# Side-chain swaps in a nanobody designed against lysozyme

Target, lysozyme: MKLSQRGKETLGVTDAVDISPYITTETAQNQFDALTSLATDIGIDAFRKSTLLKKHNLRCFSCVVAHFIVWGEKTGDKAKRNAEKEVYWYGY

Starting nanobody, numbered sequentially along the chain: EVQLVESGGGLVQPGRSLTLSCAASGFTVRDDTMGWYRQAPGKQRELVAAIDEDGTLYADSVKGRFTISRDNAKNSIYLQMNSLRPEDTALYYCAAFIIEGGKPGTYWGQGTQVTVSS

Here is the predicted structure of the unmutated complex.
Amino acid sequence: MKLSQRGKETLGVTDAVDISPYITTETAQNQFDALTSLATDIGIDAFRKSTLLKKHNLRCFSCVVAHFIVWGEKTGDKAKRNAEKEVYWYGY
Amino acid sequence: EVQLVESGGGLVQPGRSLTLSCAASGFTVRDDTMGWYRQAPGKQRELVAAIDEDGTLYADSVKGRFTISRDNAKNSIYLQMNSLRPEDTALYYCAAFIIEGGKPGTYWGQGTQVTVSS
Repeated sequence: MKLSQRGKETLGVTDAVDISPYITTETAQNQFDALTSLATDIGIDAFRKSTLLKKHNLRCFSCVVAHFIVWGEKTGDKAKRNAEKEVYWYGY
Repeated sequence: EVQLVESGGGLVQPGRSLTLSCAASGFTVRDDTMGWYRQAPGKQRELVAAIDEDGTLYADSVKGRFTISRDNAKNSIYLQMNSLRPEDTALYYCAAFIIEGGKPGTYWGQGTQVTVSS
């Protein structure tokens, strides 16, 4: 699965990292796009170790929503993390 | 039918405490992610605290002062708010994020007002 064109445009992602080796559960395209956007901004090492990814892989998709917000506080880019959260939970 | 009913808001002086309650019906709080959000006038709704099956999560602005908890027997969640500050003034909402029949849903209560002023 790869970052979609709609994900690139909606989330403003360039030079996306490949998160597919770290996804262990069936993932919708909107979810994958949001996760890729986060991983590209925080780096693949931080992403692979994140509680956010662990919750996604456990299929607690509702758990992941709040973790995007917390990453916004950590990184200071709250608007982008909120956009990722919206795409992740609601889709396009 | 999912319903969320918040209570416990009020007017308090800075440094005081309040406990908010959210009674849920139409689903089991144990199995879903729930949380408290707040919205001050002219600002966007923001996360305060969330709770899931195995953990809790807090906004940095409330860490060490607020505690979210769950009582599965009463199908309710709570927010203990200590050392309240004027900037905590907001309408506080209980929220539930539920997947039903493979479809995501977000449910909100009506909100309970917390006002911190001297």

All structures and binding outcomes described here are computed predictions, not measurements.

## 1. Mutant P104Y

P104Y replaces a CDR3 proline that rests against target W89. The mutant's predicted affinity comes out behind that of the parent sequence, meaning the best design so far. No reliable binding pose emerges, possibly because tyrosine is too bulky or loosens a loop that proline restrains.

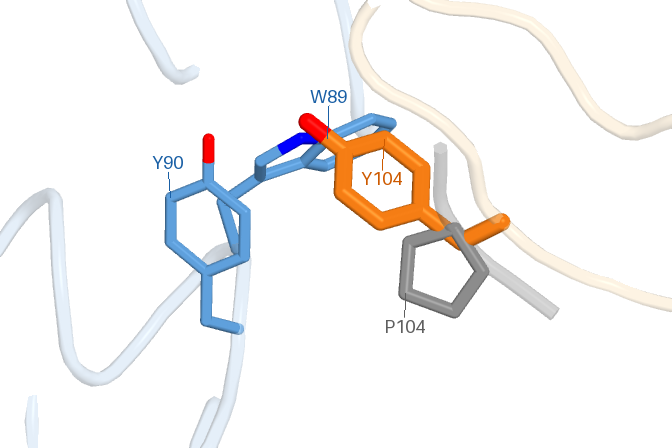
P104Y overlaid on the parent's pose near target W89 and Y90, with the old side chain gray, the new one orange and target residues blue. The close-ups each come from a single predicted structure, whose polar contacts are dashed; the text goes by what most predictions agree on, which may be fewer bonds.

## 2. Mutant L57K

L57K puts lysine in CDR2, where leucine lies against target A66, H67 and V70. In essence, the swap pushes predicted binding downward. The mutant cannot be placed with confidence, and a charge is probably costly on this largely nonpolar helical patch.

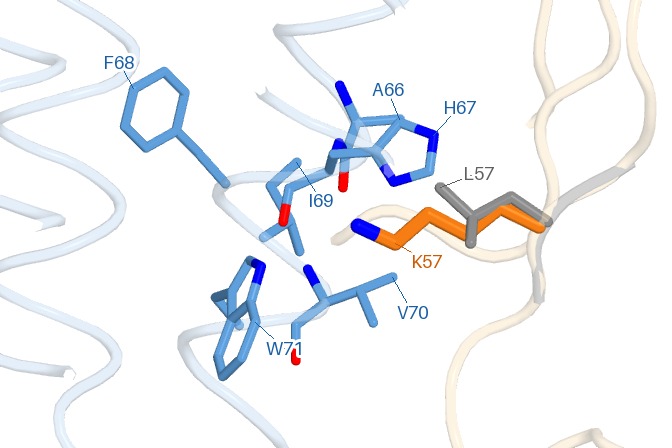
L57K overlaid on the parent's pose beside target residues A66 through W71.

## 3. Mutant L57N

L57N exchanges the same leucine, the partner of target A66, H67 and V70, for neutral asparagine. The swap is predicted to make the nanobody bind worse. Its contacts are uncertain, but since asparagine is close to leucine in size, polarity is the likely problem.

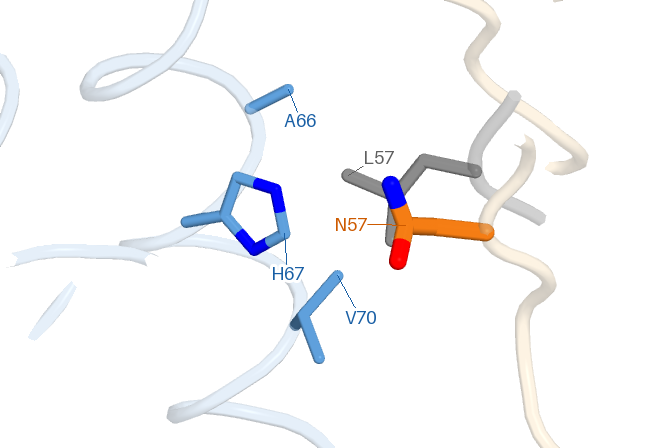
L57N with target A66, H67 and V70.

## 4. Mutant L57V

L57V shortens the hydrophobic side chain that meets target A66, H67 and V70. Set against the parent sequence, the mutant falls behind in modelled affinity. No dependable pose results, which suggests that nonpolar character is insufficient without the length to reach the helix.

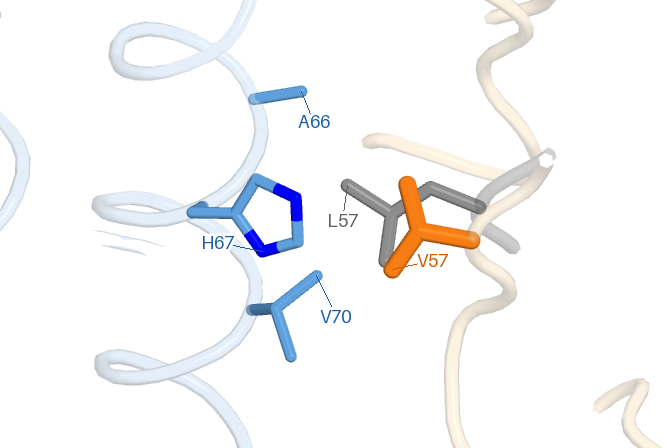
L57V beside target A66, H67 and V70.

## 5. Mutant I99V

I99V trims a CDR3 isoleucine that touches target F61 and W89. The swap moves predicted binding essentially nowhere and is not carried forward. Valine retains W89 but loses F61, so the F61 contact appears dispensable.

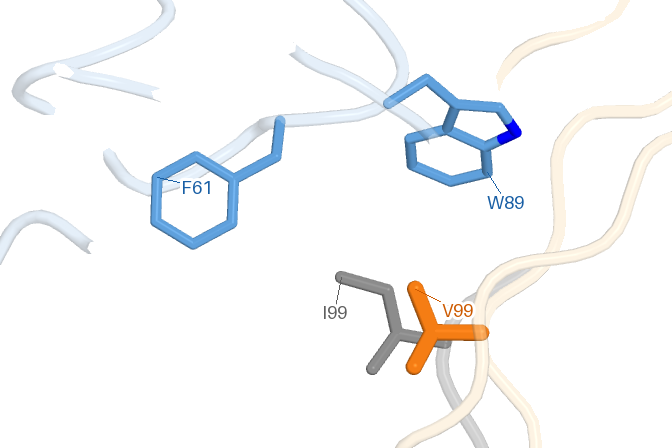
I99V with target F61 and W89.

## 6. Mutant I99D

I99D introduces a carboxylate where isoleucine meets the rings of target F61 and W89. This makes the nanobody a poorer binder in the prediction. The complex is not reliably defined, plausibly because aspartate must shed water beside aromatic rings that offer no compensating charge.

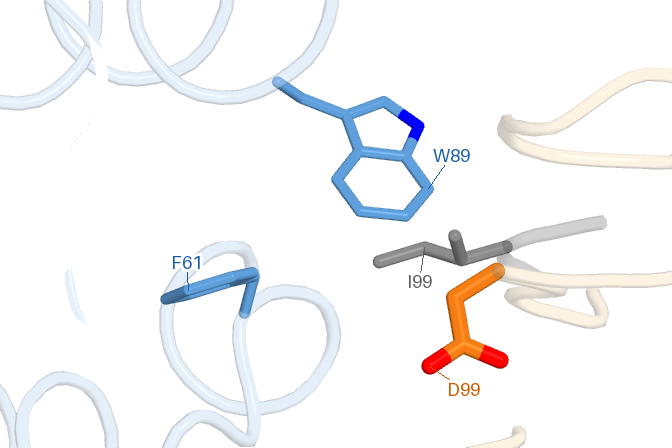
I99D overlaid on the parent's pose near target F61 and W89.

## 7. Mutant D54Y

D54Y replaces a CDR2 aspartate that forms a salt bridge with target K55. The mutant's computed affinity trails that of the parent sequence. Tyrosine's contacts cannot be assigned, but loss of the charge pair is a reasonable explanation, perhaps compounded by added bulk.

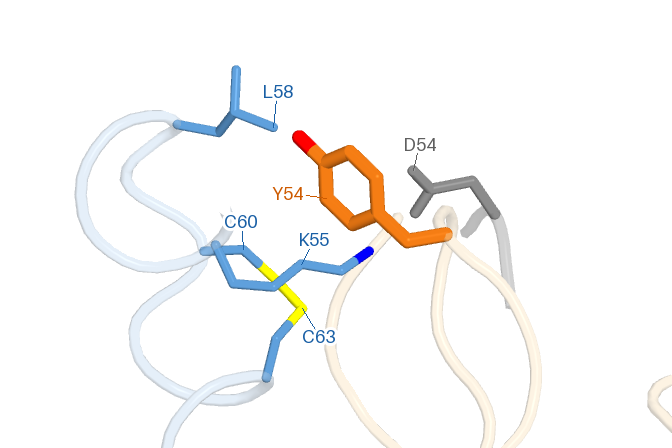
D54Y overlaid on the parent's pose near target K55, L58, C60 and C63.

## 8. Mutant T28I

T28I alters a CDR1 threonine that has no consistent contact with the target. Predicted binding stays basically where it was, and the parent sequence is retained. Isoleucine also finds no regular partner, as expected of a position outside the interface.

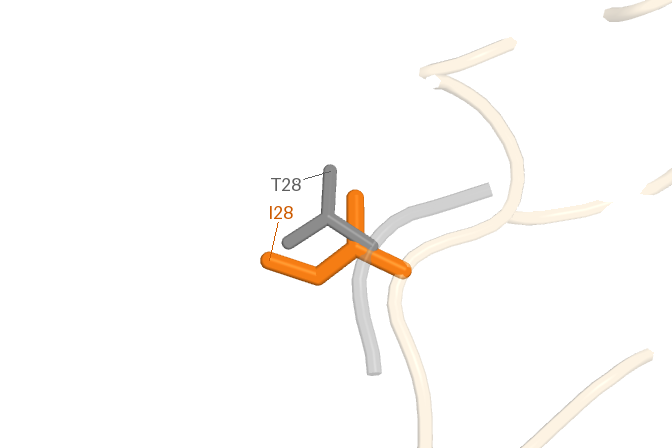
T28I, with no target residue close enough to draw.

## 9. Mutant P104I

P104I substitutes a branched hydrophobic residue for the CDR3 proline lying on target W89. The nanobody is expected to bind less well as a result. No trustworthy pose is found, and the similar result with tyrosine suggests that proline's compact ring or backbone constraint matters more than hydrophobicity.

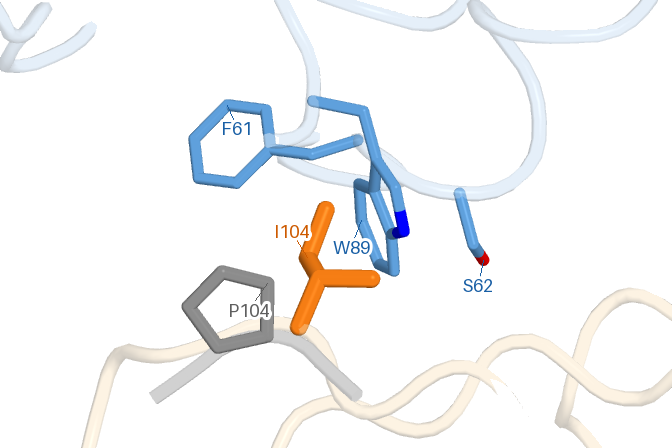
P104I overlaid on the parent's pose near target F61, S62 and W89.

## 10. Mutant L57I

L57I swaps the CDR2 leucine on target A66, H67 and V70 for its isomer. Predicted affinity comes out about even with the parent sequence, which keeps leucine. Isoleucine touches the same residues, supporting the inference that this site needs a nonpolar side chain larger than valine but tolerates different branching.

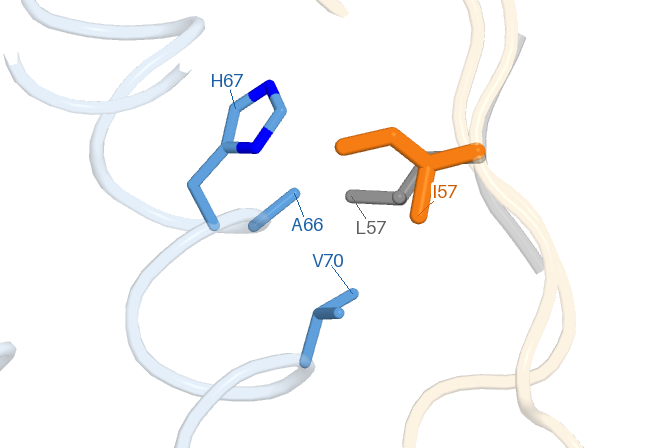
L57I with target A66, H67 and V70.

## 11. Mutant D32N

D32N removes the charge from a CDR1 aspartate that lacks a persistent target contact. The swap pushes predicted binding upward and becomes part of the parent sequence. Asparagine has no persistent contact either, so the contacts do not explain the gain. An effect on overall charge or loop shape is possible.

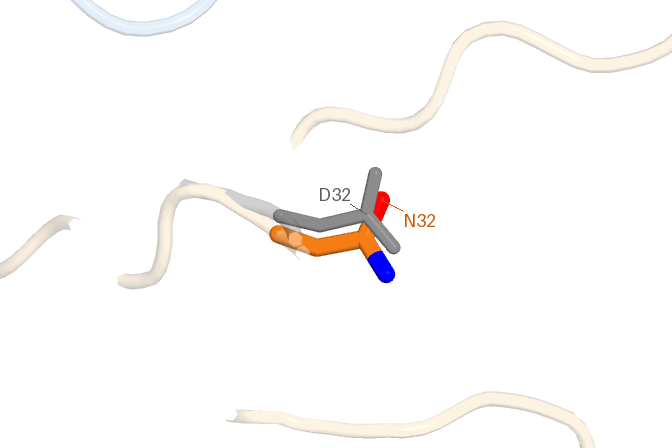
D32N, with no target residue near enough to show.

## 12. Mutant F97V

F97V shrinks a CDR3 phenylalanine that presses against target V65 and W89. The swap is predicted to make the nanobody bind far worse. The mutant has no well-defined placement, and valine is probably too short to fill the space between these hydrophobic residues.

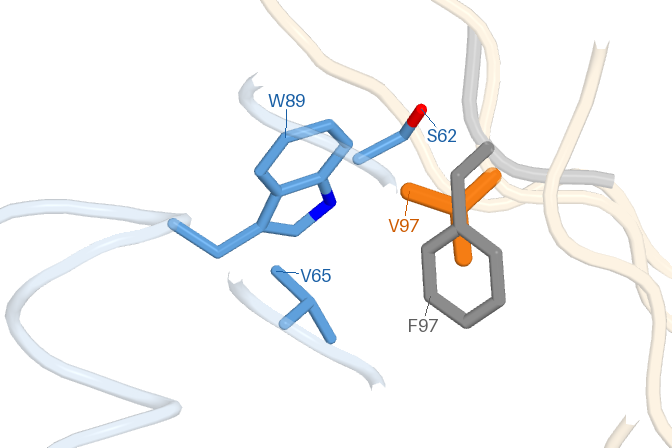
F97V with target S62, V65 and W89.

## 13. Mutant A50M

A50M enlarges a CDR2 alanine that only grazes target A66. Compared with the parent sequence, the mutant comes out behind in computed affinity. Its pose is uncertain, and methionine may crowd a space that has room only for a small side chain.

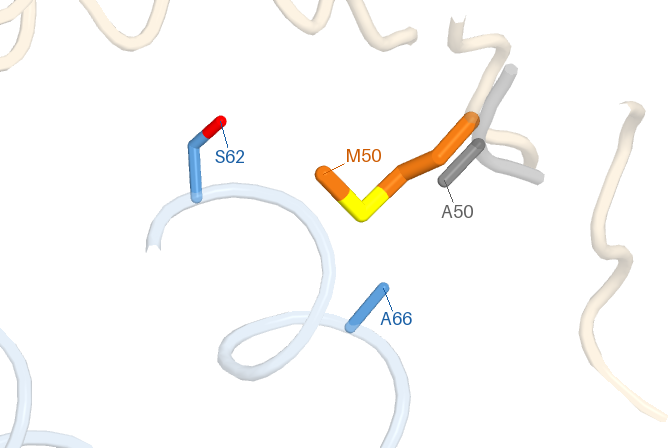
A50M with target S62 and A66.

## 14. Mutant P104I with N32 present

P104I again replaces the proline that contacts target W89, now in the parent sequence carrying D32N. Here the swap drives predicted binding sharply downward. Once more no reliable complex forms, so the CDR1 change apparently does not relieve the need for proline.

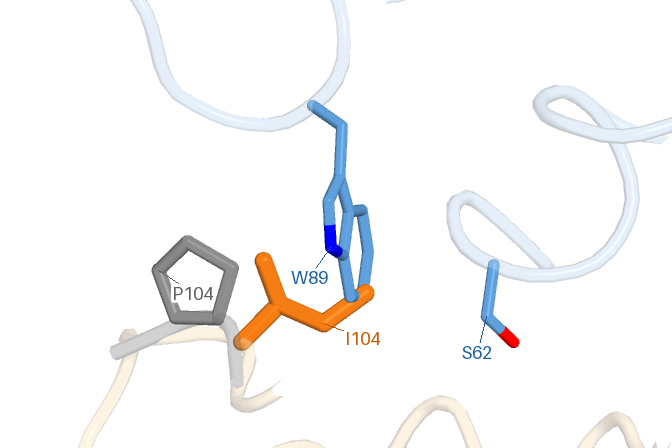
P104I overlaid on the parent's pose near target S62 and W89.

## 15. Mutant F97L

F97L trades the CDR3 aromatic ring on target V65 and W89 for aliphatic leucine. The swap makes the nanobody a far better predicted binder and is carried forward. Leucine keeps both partners and also touches target S62. Phenylalanine reaches S62 in the starting design too, so that contact alone is an unlikely explanation. Leucine may simply fit better, reaching farther than valine without the rigid bulk of a ring.

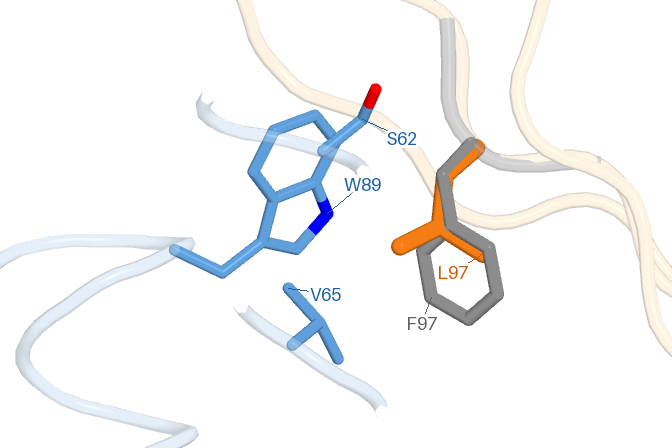
F97L with target S62, V65 and W89.

## 16. Mutant T33V

T33V changes a CDR1 threonine that sits against target S62 and hydrogen-bonds to both that serine and the backbone of target C63. Modelled affinity ends up far behind that of the parent sequence. No convincing pose remains. Valine has nearly the same shape but lacks the hydroxyl, which points to the lost hydrogen bonds as the cause.

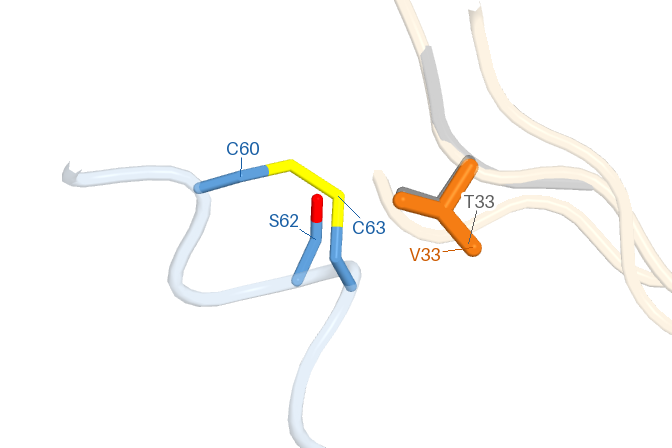
T33V overlaid on the parent's pose near target C60, S62 and C63.

## 17. Mutant G105K

G105K adds a long, positively charged side chain at a CDR3 glycine that just brushes target W89. The swap moves predicted binding upward and joins the parent sequence. Lysine's contact with W89 is equally marginal, leaving the gain unexplained by direct interactions. Reduced loop flexibility or altered net charge might contribute.

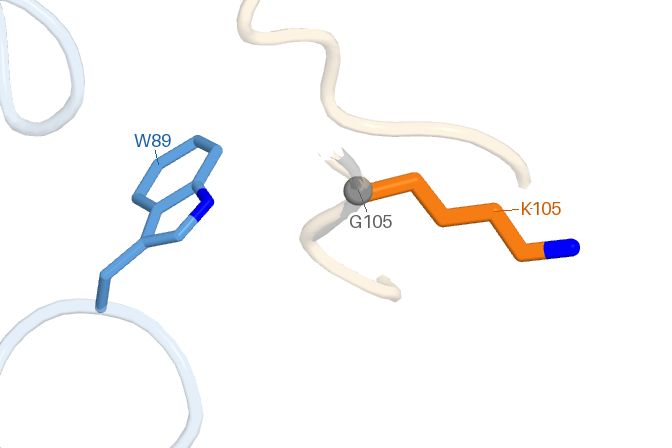
G105K with target W89.

## 18. Mutant L97K

L97K places lysine where the CDR3 leucine nestles against target S62, V65 and W89. The nanobody is predicted to bind much more weakly with this swap. Its position on the target is unresolved, probably because burying a charged amine beside valine and tryptophan is unfavorable.

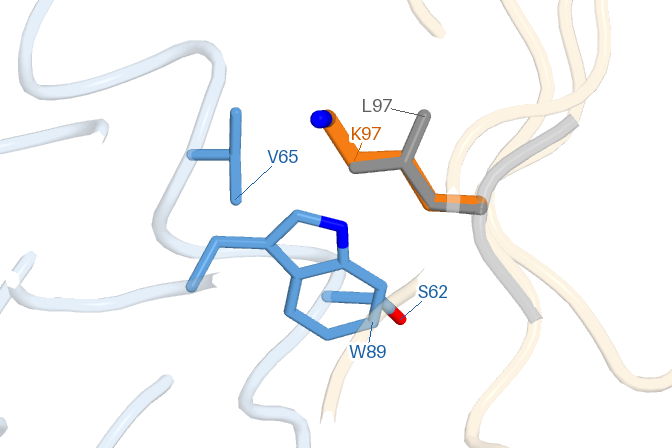
L97K overlaid on the parent's pose near target S62, V65 and W89.

## 19. Mutant L97R

L97R puts arginine in place of the same leucine, which contacts target S62, V65 and W89. The mutant's expected affinity comes out far behind that of the parent sequence. No credible pose is obtained. Although arginine can stack on tryptophan, its charge and length seem ill suited to this site.

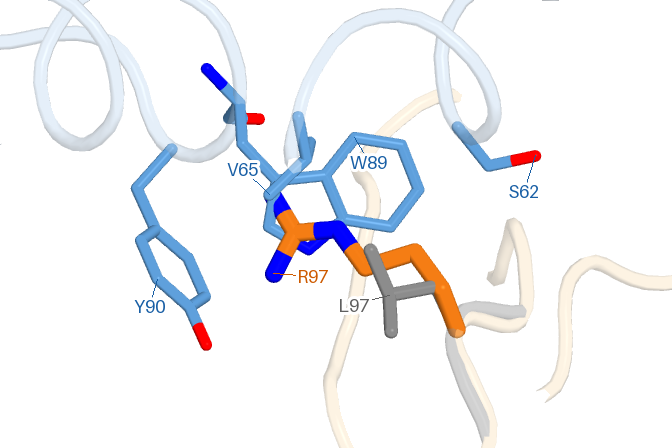
L97R overlaid on the parent's pose near target S62, V65, W89 and Y90.

## Final design and target preferences

The best design of the series is D32N+F97L+G105K. Its predicted binding is far better than that of the starting nanobody, and its interface is modelled with moderate confidence.

Final nanobody: EVQLVESGGGLVQPGRSLTLSCAASGFTVRDNTMGWYRQAPGKQRELVAAIDEDGTLYADSVKGRFTISRDNAKNSIYLQMNSLRPEDTALYYCAALIIEGGKPKTYWGQGTQVTVSS

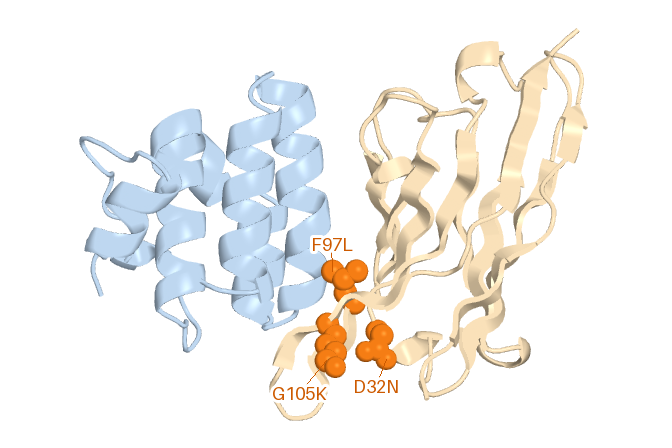
The whole final complex, with the target pale blue, the binder pale orange and the side chains changed by D32N+F97L+G105K as orange spheres.

The predictions favor closely fitted nonpolar side chains against the target's helices. Binder position 97 does best with leucine against target S62, V65 and W89, while position 57 accepts leucine or isoleucine against target A66, H67 and V70. Around target W89, the preferred binder residues are isoleucine or valine at 99 and proline at 104.

They also favor specific polar partners, namely the hydroxyl of binder T33 for target S62 and the C63 backbone, and the carboxylate of binder D54 for target K55. Binder L47, D52, D60 and T106 also contact the target, but their importance is untested. Asparagine at binder position 32 and lysine at 105 improve predicted binding with little or no direct contact. Both make the nanobody less negative, although charge is not established as the cause.

The predictions argue against charged residues at binder positions 57, 97 and 99, asparagine at 57, and shortening 57 or 97 to valine. They likewise disfavor added bulk at 50 and the loss of the proline at 104, the hydroxyl at 33 or the acid at 54.